# Designing a minibinder against dephospho-CoA kinase

Dephospho-CoA kinase catalyzes the last step in making coenzyme A. The target chain may be just one domain of the enzyme.

Target sequence: MMLIGLTGGIASGKSLVAEELKRLGAHLIDADEIAREVVKRGLPAYNEIVKEFGEKILNPDKTINRKVLGNIVFSNTELRRRLERITHPKIRKKIDKYIKEIKGRNPDAIIVVDAVG

Starting binder, 94 residues: DDEDEDKKAVRRLVKFLLEIKKSAGKDSNTYVVINVSRNKDGKLEFAIEFILYSSKDKNFDDDDDDDDDDDELLKALDKFLSKYFDSFFKSLLQ

A model of the two together, with the target as the first chain:
């Protein structure tokens, strides 16, 4: 198995690398999408975030208001670290689960974890 | 023209990655982090941030892994996520 982490800015040409690897059969994992998935309503990270930051960070439909939460943690290093401690383990576990599933089907797989830099 | 140069550069990188994978061989896992950017002339540049190898199985069964040896995948993932976590965090909040 080969695990490739791709980073780079918007105009970096990173997509050219990802496209060529995909053409050769690599599996792409979108790390930004996973980060959004783990905080969906009802999941463990969601519950911990609401407990830590209070219901003031929720939209009327009870989803997380990302702007409100972002404004709170952007200017406060301690609160930012608390949010990171909640979210990082869940993101890691989910990415690891996807990698194990791909490796179980193809032990020689090339897997690309793609993240906006 | 510029697109042809980009495609040539990407093919060269991919050949290099495939050689690393082949060189690691059989039952090894290879972990690579690559940053993609453009230099002053607009040409693609690739920086290999790190490469890690883990030897996978011998003939032991699994893991009573009390953290020790064979969390190589978890270690590589930790290094990857740590390096780029600000980007993930912004994506989460934006």
């Amino acid at each position: 198995m080969m695990l490739i982490g791709l980073t780079g800015g918007i105009a970096s040409g990173k997509s050219l690398v990802a496209e060529e690897l995909k053409r050769l059969g690599a599996h792409l994992i979108d790390a930004d999408e996973i980060a959004r998935e783990v905080v969906k309503r009802g999941l463990p990270a969601y519950n911990e975030i609401v407990k830590e930051f209070g219901e003031k960070i929720l939209n009327p439909d009870k989803t997380i208001n990302r702007k409100v939460l972002g404004n709170i943690v952007f200017s406060n290093t301690e609160l930012r670290r608390r949010l990171e401690r909640i979210t990082h383990p869940k993101i890691r576990k989910k990415i690891d689960k996807y990698i194990k599933e791909i490796k179980g089907r193809n032990p020689d797989a090339i897997i690309v974890v793609d993240a906006v830099g | 023209d510029d697109e042809d140069e980009d495609k040539k550069a990407v093919r060269r990188l991919v050949k290099f990655l495939l050689e690393i994978k082949k060189s690691a061989g059989k039952d090894s896992n290879t972990y690579v982090v690559i940053n993609v950017s453009r230099n002053k002339d607009g040409k693609l540049e690739f920086a290999i941030e790190f490469i890690l190898y883990s030897s996978k199985d011998k003939n032991f069964d699994d893991d009573d892994d009390d953290d020790d040896d064979d969390d190589e995948l978890l270690k590589a993932l930790d290094k990857f996520l740590s390096k780029y976590f600000d980007s993930f965090f912004k994506s989460l909040l934006q």

The site centers on the target's first strand, M1 to T7, and the loop after it. The binder's strand 1 pairs with that strand through backbone hydrogen bonds. Its helix 1 lies against target M2 and the helix carrying V17 and L21, while its helix 2 reaches target V113, A115 and residues from R80 to D96.

Every complex here is a computer model, so structures and binding outcomes are predicted, not measured. Each round makes substitutions in the working design, the best binder so far, and is compared with it.

## The paired strands

Do I34V and Q94K compromise recognition of the target? No, predicted recognition is essentially unaffected. Valine, branched and strand-friendly like isoleucine, keeps the backbone bonds to target G5 and T7 and adds contact with target L6. Binder K94, at the chain's end, only brushes target R66. The starting binder remains the working design.

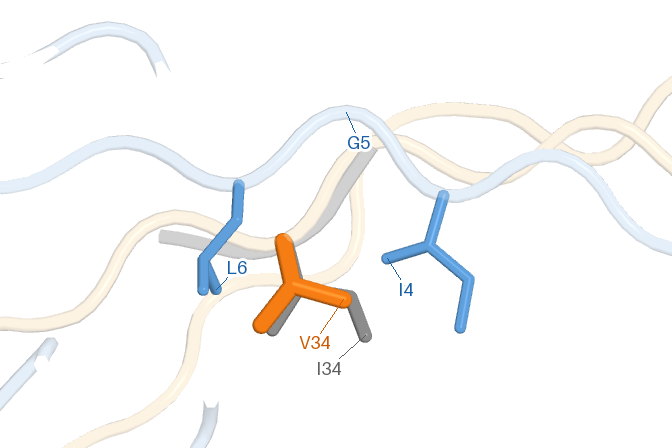
Binder I34V beside target I4, G5 and L6, with the old side chain gray, the new one orange and target residues blue. Dashes in these pictures mark polar contacts in a single prediction; the text counts only contacts that most of the models share.

Is it true that L17W, N35S, V36S and L77V would impair recognition? True, predicted recognition is severely impaired, and the variant is dropped. Beforehand, binder L17 touches target M2, N35 and V36 hydrogen-bond to target T7, and L77 meets target I95 and D96. The variant has no reliable modeled placement, so contacts cannot show which change matters.

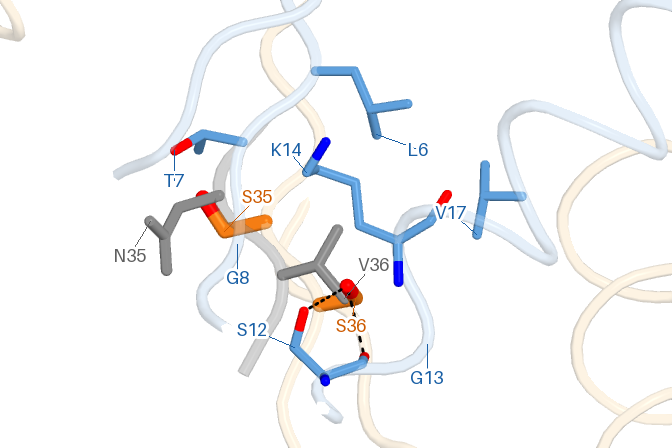
Binder V36S and N35S near target T7, S12 and K14.

How does a binder with I34R and D86E compare with the working design? It probably underperforms by a wide margin and is discarded. In strand 1, R34 keeps its bonds to target T7 but loses the one to target G5. In helix 2, E86 loses the salt bridge to target R80. A long, charged side chain may suit the greasy surroundings of position 34 poorly, though it is not tested alone.

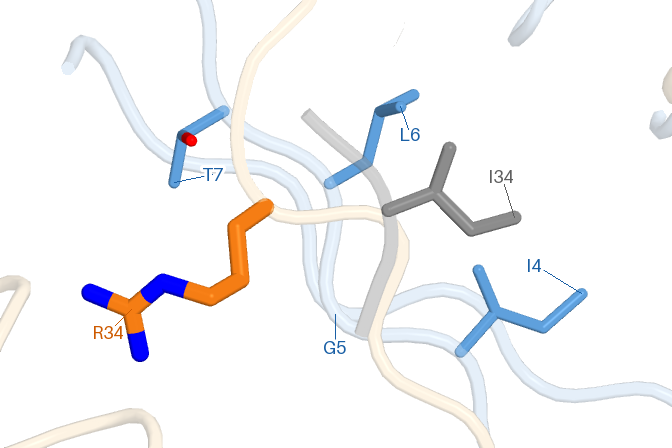
Binder I34R beside target I4, G5, L6 and T7.

How do S28I and V36T change affinity? They probably leave it unchanged, and neither is kept. Position 28 grazes target M1 either way. Threonine preserves valine's shape and contacts with target S12 and K14, and its hydroxyl allows new hydrogen bonds around target T7 and S12. These may only replace bonds to water.

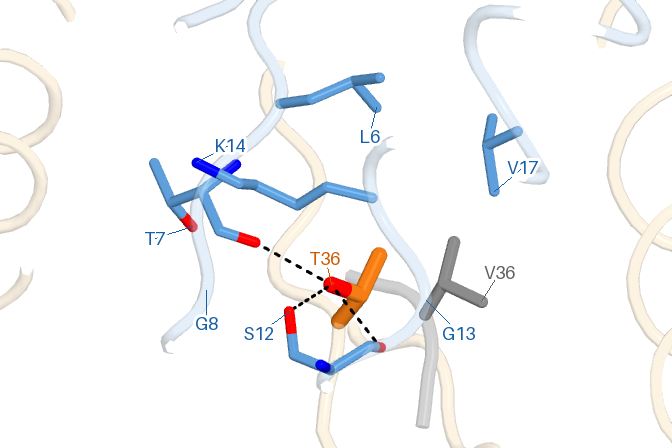
Binder V36T near target T7, S12 and K14.

## Helix 1 and the flanks of the strand

Is the variant with K21V, S37H, L81N and Q94E a stronger binder? No, it is predicted to bind about as well and is set aside. In helix 1, V21 keeps target M2 but gives up lysine's reach to target D108 and I110. In helix 2, N81 stays against target R92 and adds a hydrogen bond to target D96, perhaps offsetting that loss. Binder positions 37 and 94 make little or no contact.

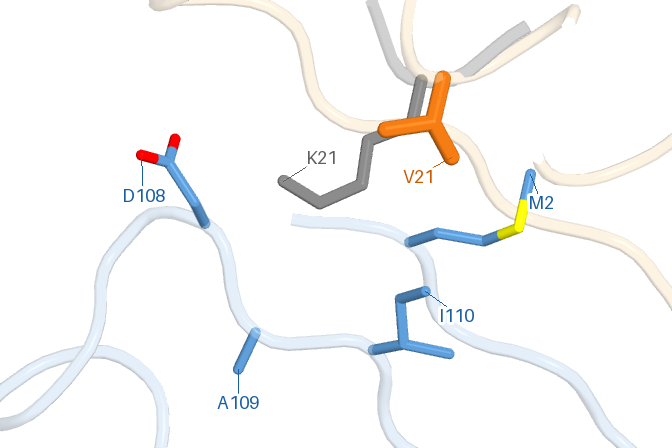
Binder K21V near target M2, D108 and I110.

Do Y31E and L73P compromise recognition? No, modeled recognition holds, and the working design stays. Glutamate in strand 1 loses the ring's packing against target M1 and L3, and proline in helix 2 gives up contacts that were already faint. This edge seems forgiving, although new packing elsewhere, such as binder L77 against target V113, may compensate.

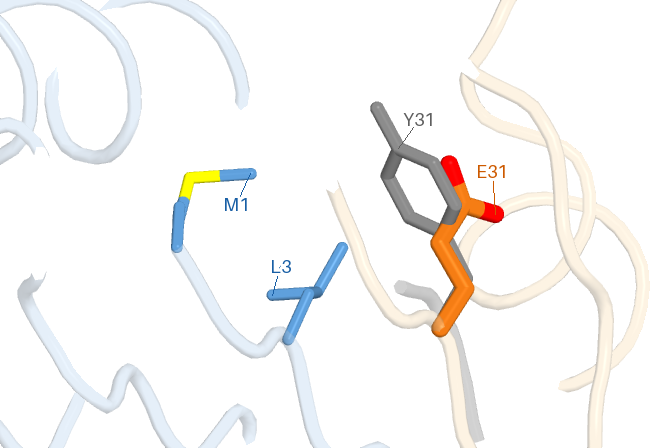
Binder Y31E beside target M1 and L3.

Would V10A, K21A, I34Y and R38M impair recognition? Yes, the prediction is much poorer, and they are rejected. Binder A10 no longer reaches target V17 or E20, A21 loses target D108 and I110, and M38 loses a hydrogen bond to target A11. Binder Y34 keeps the strand pairing and touches target I4 and L6, but helix 1 sheds further contacts. Shorter helix side chains and a bulky ring nearby may together unseat that helix.

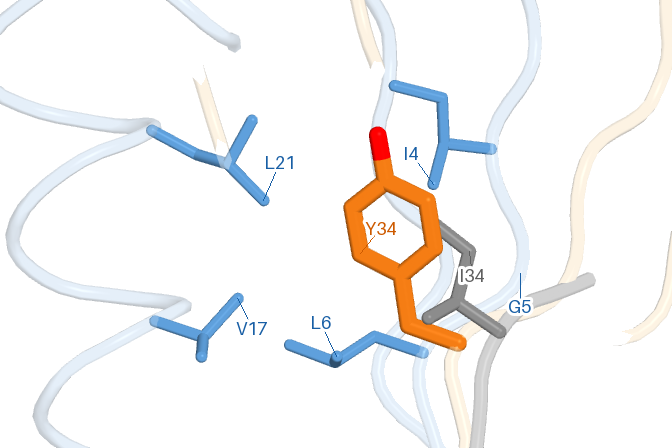
Binder I34Y among target I4, L6, V17 and L21.

How does a binder with V14K, L17E, I34L and L44S measure up? It probably falls far below the working design and goes no further. Binder V14 and L17 originally cover target L21 and M2, I34 pairs with the target strand, and L44 lies at the fringe. No trustworthy complex emerges. Putting charges on the nonpolar face of helix 1 is a plausible cause, but unconfirmed.

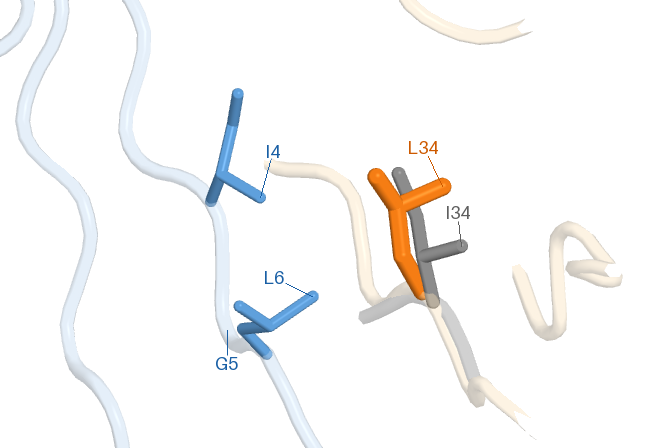
Binder I34L beside target I4, G5 and L6.

What do K21Q, I34S, F80Y and Y84M do to affinity? They probably lower it and are not retained. In helix 2, Y80 adds hydrogen bonds to the backbone of target L6 and V113, while M84 trades target T7 for A115. Binder S34 keeps the strand pairing but offers little nonpolar surface, and Q21 loses target D108 and I110. Helix 1 also loses packing, which may outweigh the new bonds.

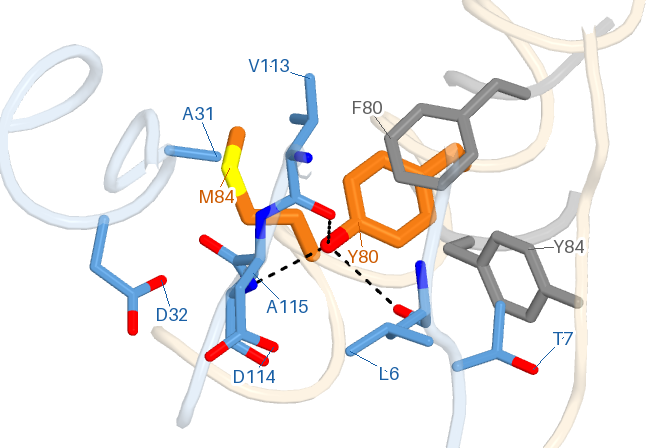
Binder F80Y and Y84M near target L6, T7, V113 and A115.

## Strand 1 and helix 2

Is the variant with Y31F, N35H, S82G and F88I a stronger binder? Yes, it is predicted to be stronger and becomes the working design. Binder F31 keeps target L3 while losing M1, H35 preserves the hydrogen bond to target T7, and position 82 still makes no lasting contact. Binder I88 touches target A31 as well as A115, and binder residues 32 to 34 gain packing against target I4 and G5. A snugger fit may explain the gain, but no single substitution can be credited.

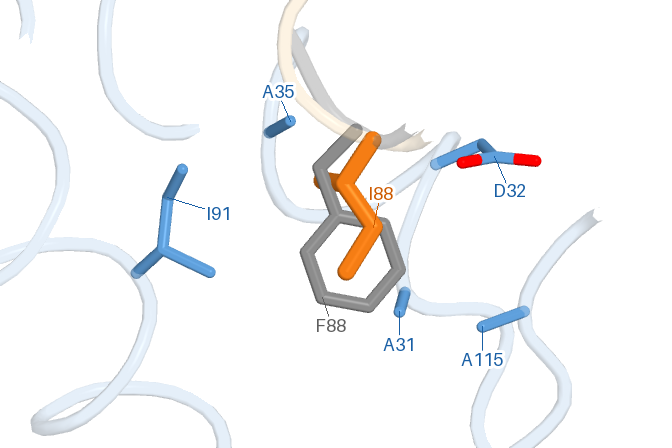
Binder F88I near target A31 and A115.

Do N29L and D78G compromise recognition? No, computed recognition is about the same, and neither is adopted. Leucine in strand 1 turns a glancing contact with target M1 into nonpolar packing, while glycine in helix 2 removes the salt bridge to target R92. Either the effects cancel or both are small.

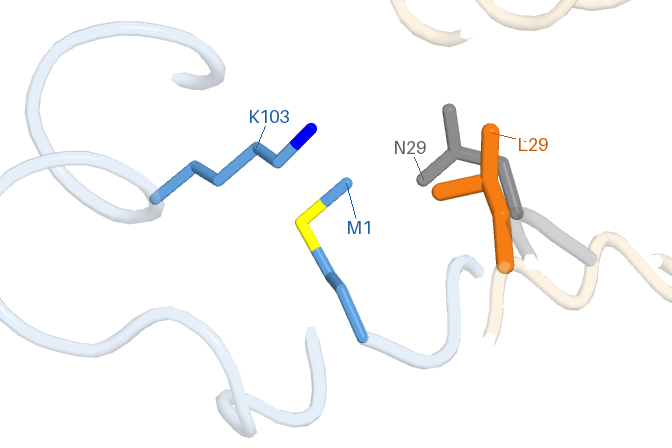
Binder N29L near target M1 and K103.

Is it true that V33P and L73N would impair recognition? True, predicted recognition suffers, so the pair is dropped. Binder P33 largely loses contact with target G5, and N73 with target M1 and L3. Proline lacks a backbone NH and tends to distort strands, making it the likelier cause, especially as position 73 tolerated a change earlier.

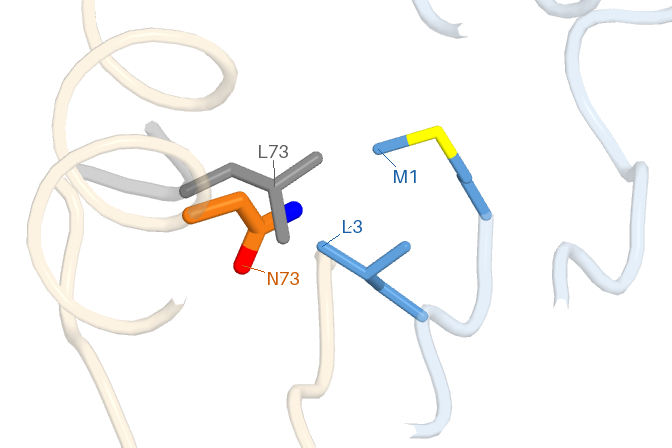
Binder L73N beside target M1 and L3.

How does a binder with V36S and D86Y compare with the working design? It probably matches it and does not replace it. Binder S36 keeps its backbone bond to target T7, loses packing with target K14 and gains a hydrogen bond to target S12. Binder Y86 exchanges the salt bridge with target R80 for packing against R80 and F74. Neither V36S nor loss of that bridge therefore seems enough to explain the earlier large drops.

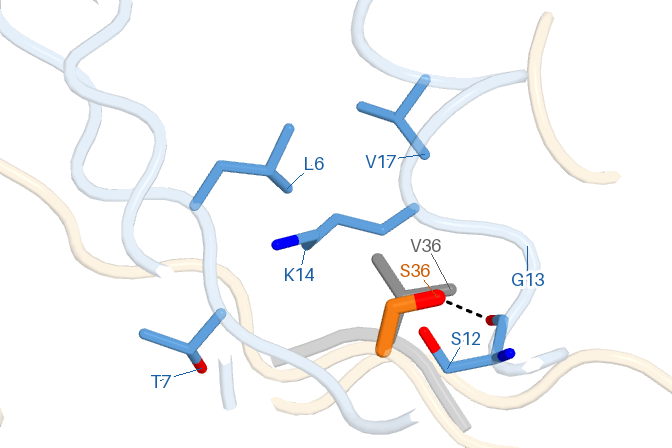
Binder V36S near target T7, S12 and K14.

How do F31L, D70E, S91T and L92A change affinity? They probably leave it where it is, and none is carried forward. Binder L31, E70 and T91 keep their predecessors' contacts with target L3, K103 and D32, respectively. At the end of helix 2, A92 loses packing against target A35, V39 and T87, but its backbone bonds to target R36 and R66, possibly compensating.

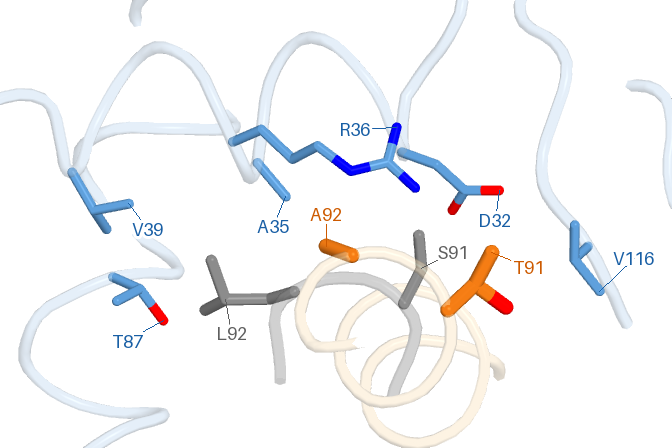
Binder L92A and S91T near target D32, A35, R36, V39 and T87.

## Side chains along the helices and strand

Is the L17Y and F89Y variant a stronger binder? No, it is predicted to be weaker and is discarded. In helix 1, Y17 leaves target M2 for I4, L21, L24 and I110, while binder V10, V14 and K21 each lose packing. The larger ring may displace the helix. In helix 2, Y89 keeps target L83 and E84 but loses R80, which could also contribute.

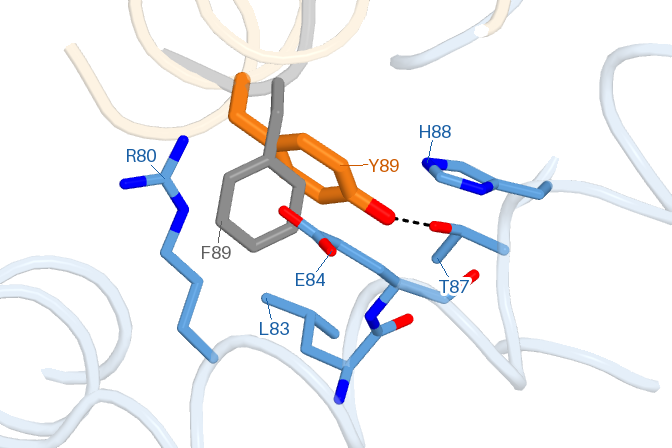
Binder F89Y near target R80, L83 and E84.

Do K21T and F80L compromise recognition? Yes, modeled recognition is compromised, and the working design stands. Binder T21 loses the salt bridge and hydrogen bond to target D108, along with contact with target I110. Binder L80 keeps target G5 and V113 but no longer reaches T7. Since K21V was tolerated in another combination, the smaller side chain at 80 is the stronger suspect.

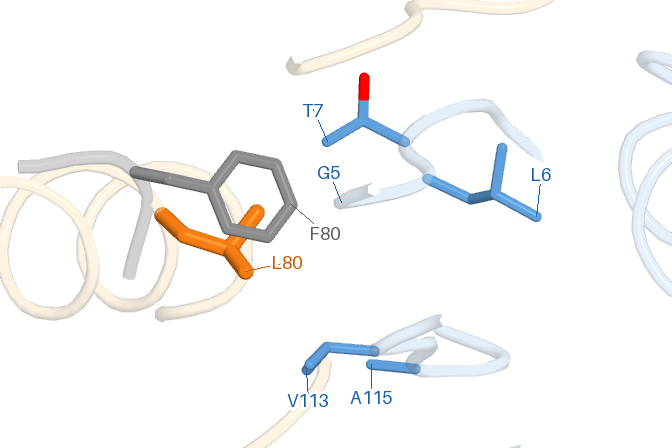
Binder F80L near target G5, T7 and V113.

Would R11Y and V33Q impair recognition? No, predicted recognition stays steady, and they are left out. In helix 1, Y11 settles against target E20, which arginine only grazed. In strand 1, Q33 loosens contact with target G5 much as proline did. This suggests that proline's problem was backbone geometry more than lost packing.

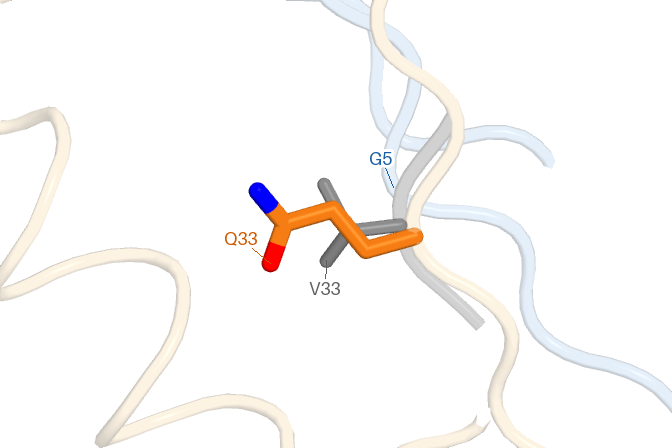
Binder V33Q beside target G5.

How does a binder with N29L, E49Q, S54D and F89M measure up? It probably equals the working design, which is retained. Binder L29 again meets target M1, and positions 49 and 54 have no persistent target contact. Binder M89 keeps target L83 while losing R80 and E84, but binder K90 and L93 gain target F74. A flexible nonpolar side chain seems adequate at 89.

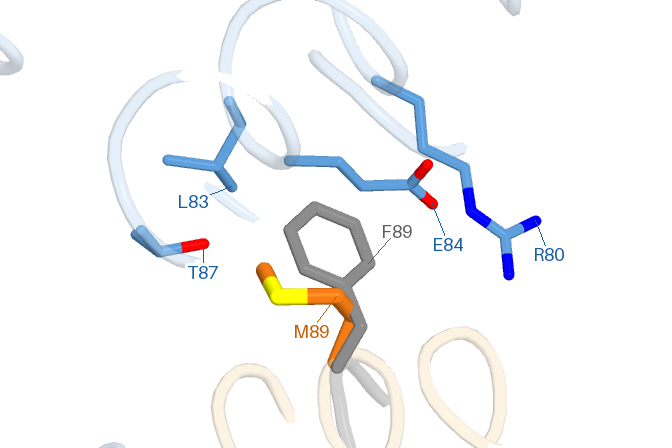
Binder F89M near target R80, L83 and E84.

What do F80W and L92I do to affinity? They probably raise it, and both are kept. Binder W80 retains target G5, T7 and V113 and extends to L6 and A115. Glycine has no side chain, so target G5 plausibly leaves room that the broad ring fills. Binder I92 preserves packing with target A35, V39 and T87 and adds a backbone hydrogen bond to target R66. Either substitution, or both, may be responsible.

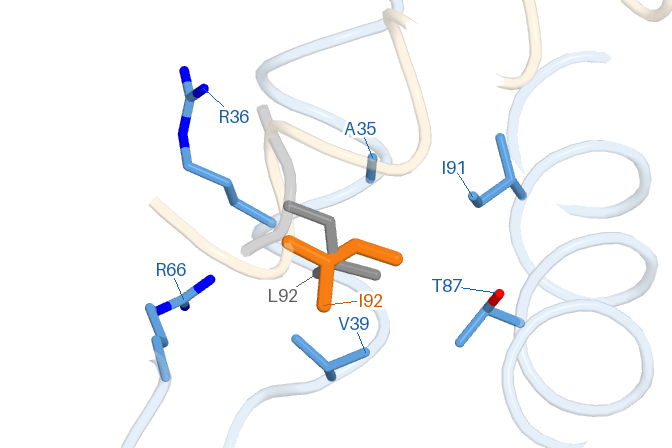
Binder L92I near target A35, V39, R66 and T87.

## What this target wants

The best design overall carries Y31F, N35H, F80W, S82G, F88I and L92I. It is predicted to bind better than the starting binder, with a confidently modeled interface.

Final sequence: DDEDEDKKAVRRLVKFLLEIKKSAGKDSNTFVVIHVSRNKDGKLEFAIEFILYSSKDKNFDDDDDDDDDDDELLKALDKWLGKYFDSIFKSILQ

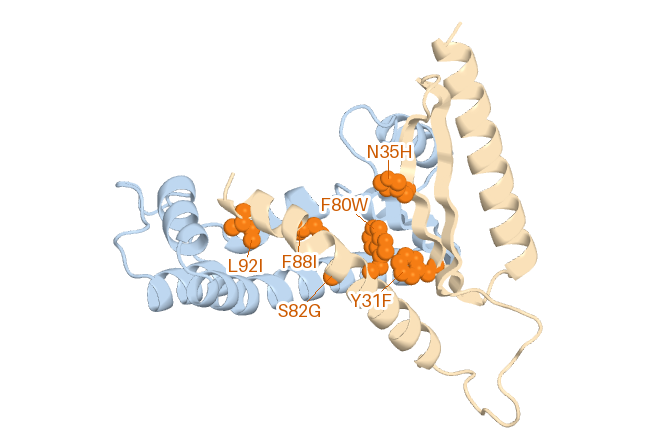
The final complex, with the target pale blue, the binder pale orange and side chains that differ from the start as orange spheres.

The predictions favor an intact strand pairing, with binder positions 30, 32, 34 and 36 bonding along target M1 to T7. Position 34 suits isoleucine or valine, and every combination with another residue there fares worse. Histidine or asparagine at 35 bonds to target T7, and 36 accepts small residues, polar or not. Proline at 33 is best avoided.

On helix 1, the models favor compact nonpolar side chains at 10, 14 and 17, facing target V17, L21 and M2. Variants with rings or a charge at 17 all do worse, though always alongside other changes.

On helix 2, the favored combination has tryptophan at 80, over target G5 and V113, isoleucine at 88 and 92, and a nonpolar residue at 89 against target L83. Shrinking position 80 looks risky. The salt bridges from binder 78 and 86 appear replaceable, and extra hydrogen bonds bring no clear predicted gain. Above all, the predictions favor close nonpolar packing on both sides of an undistorted strand.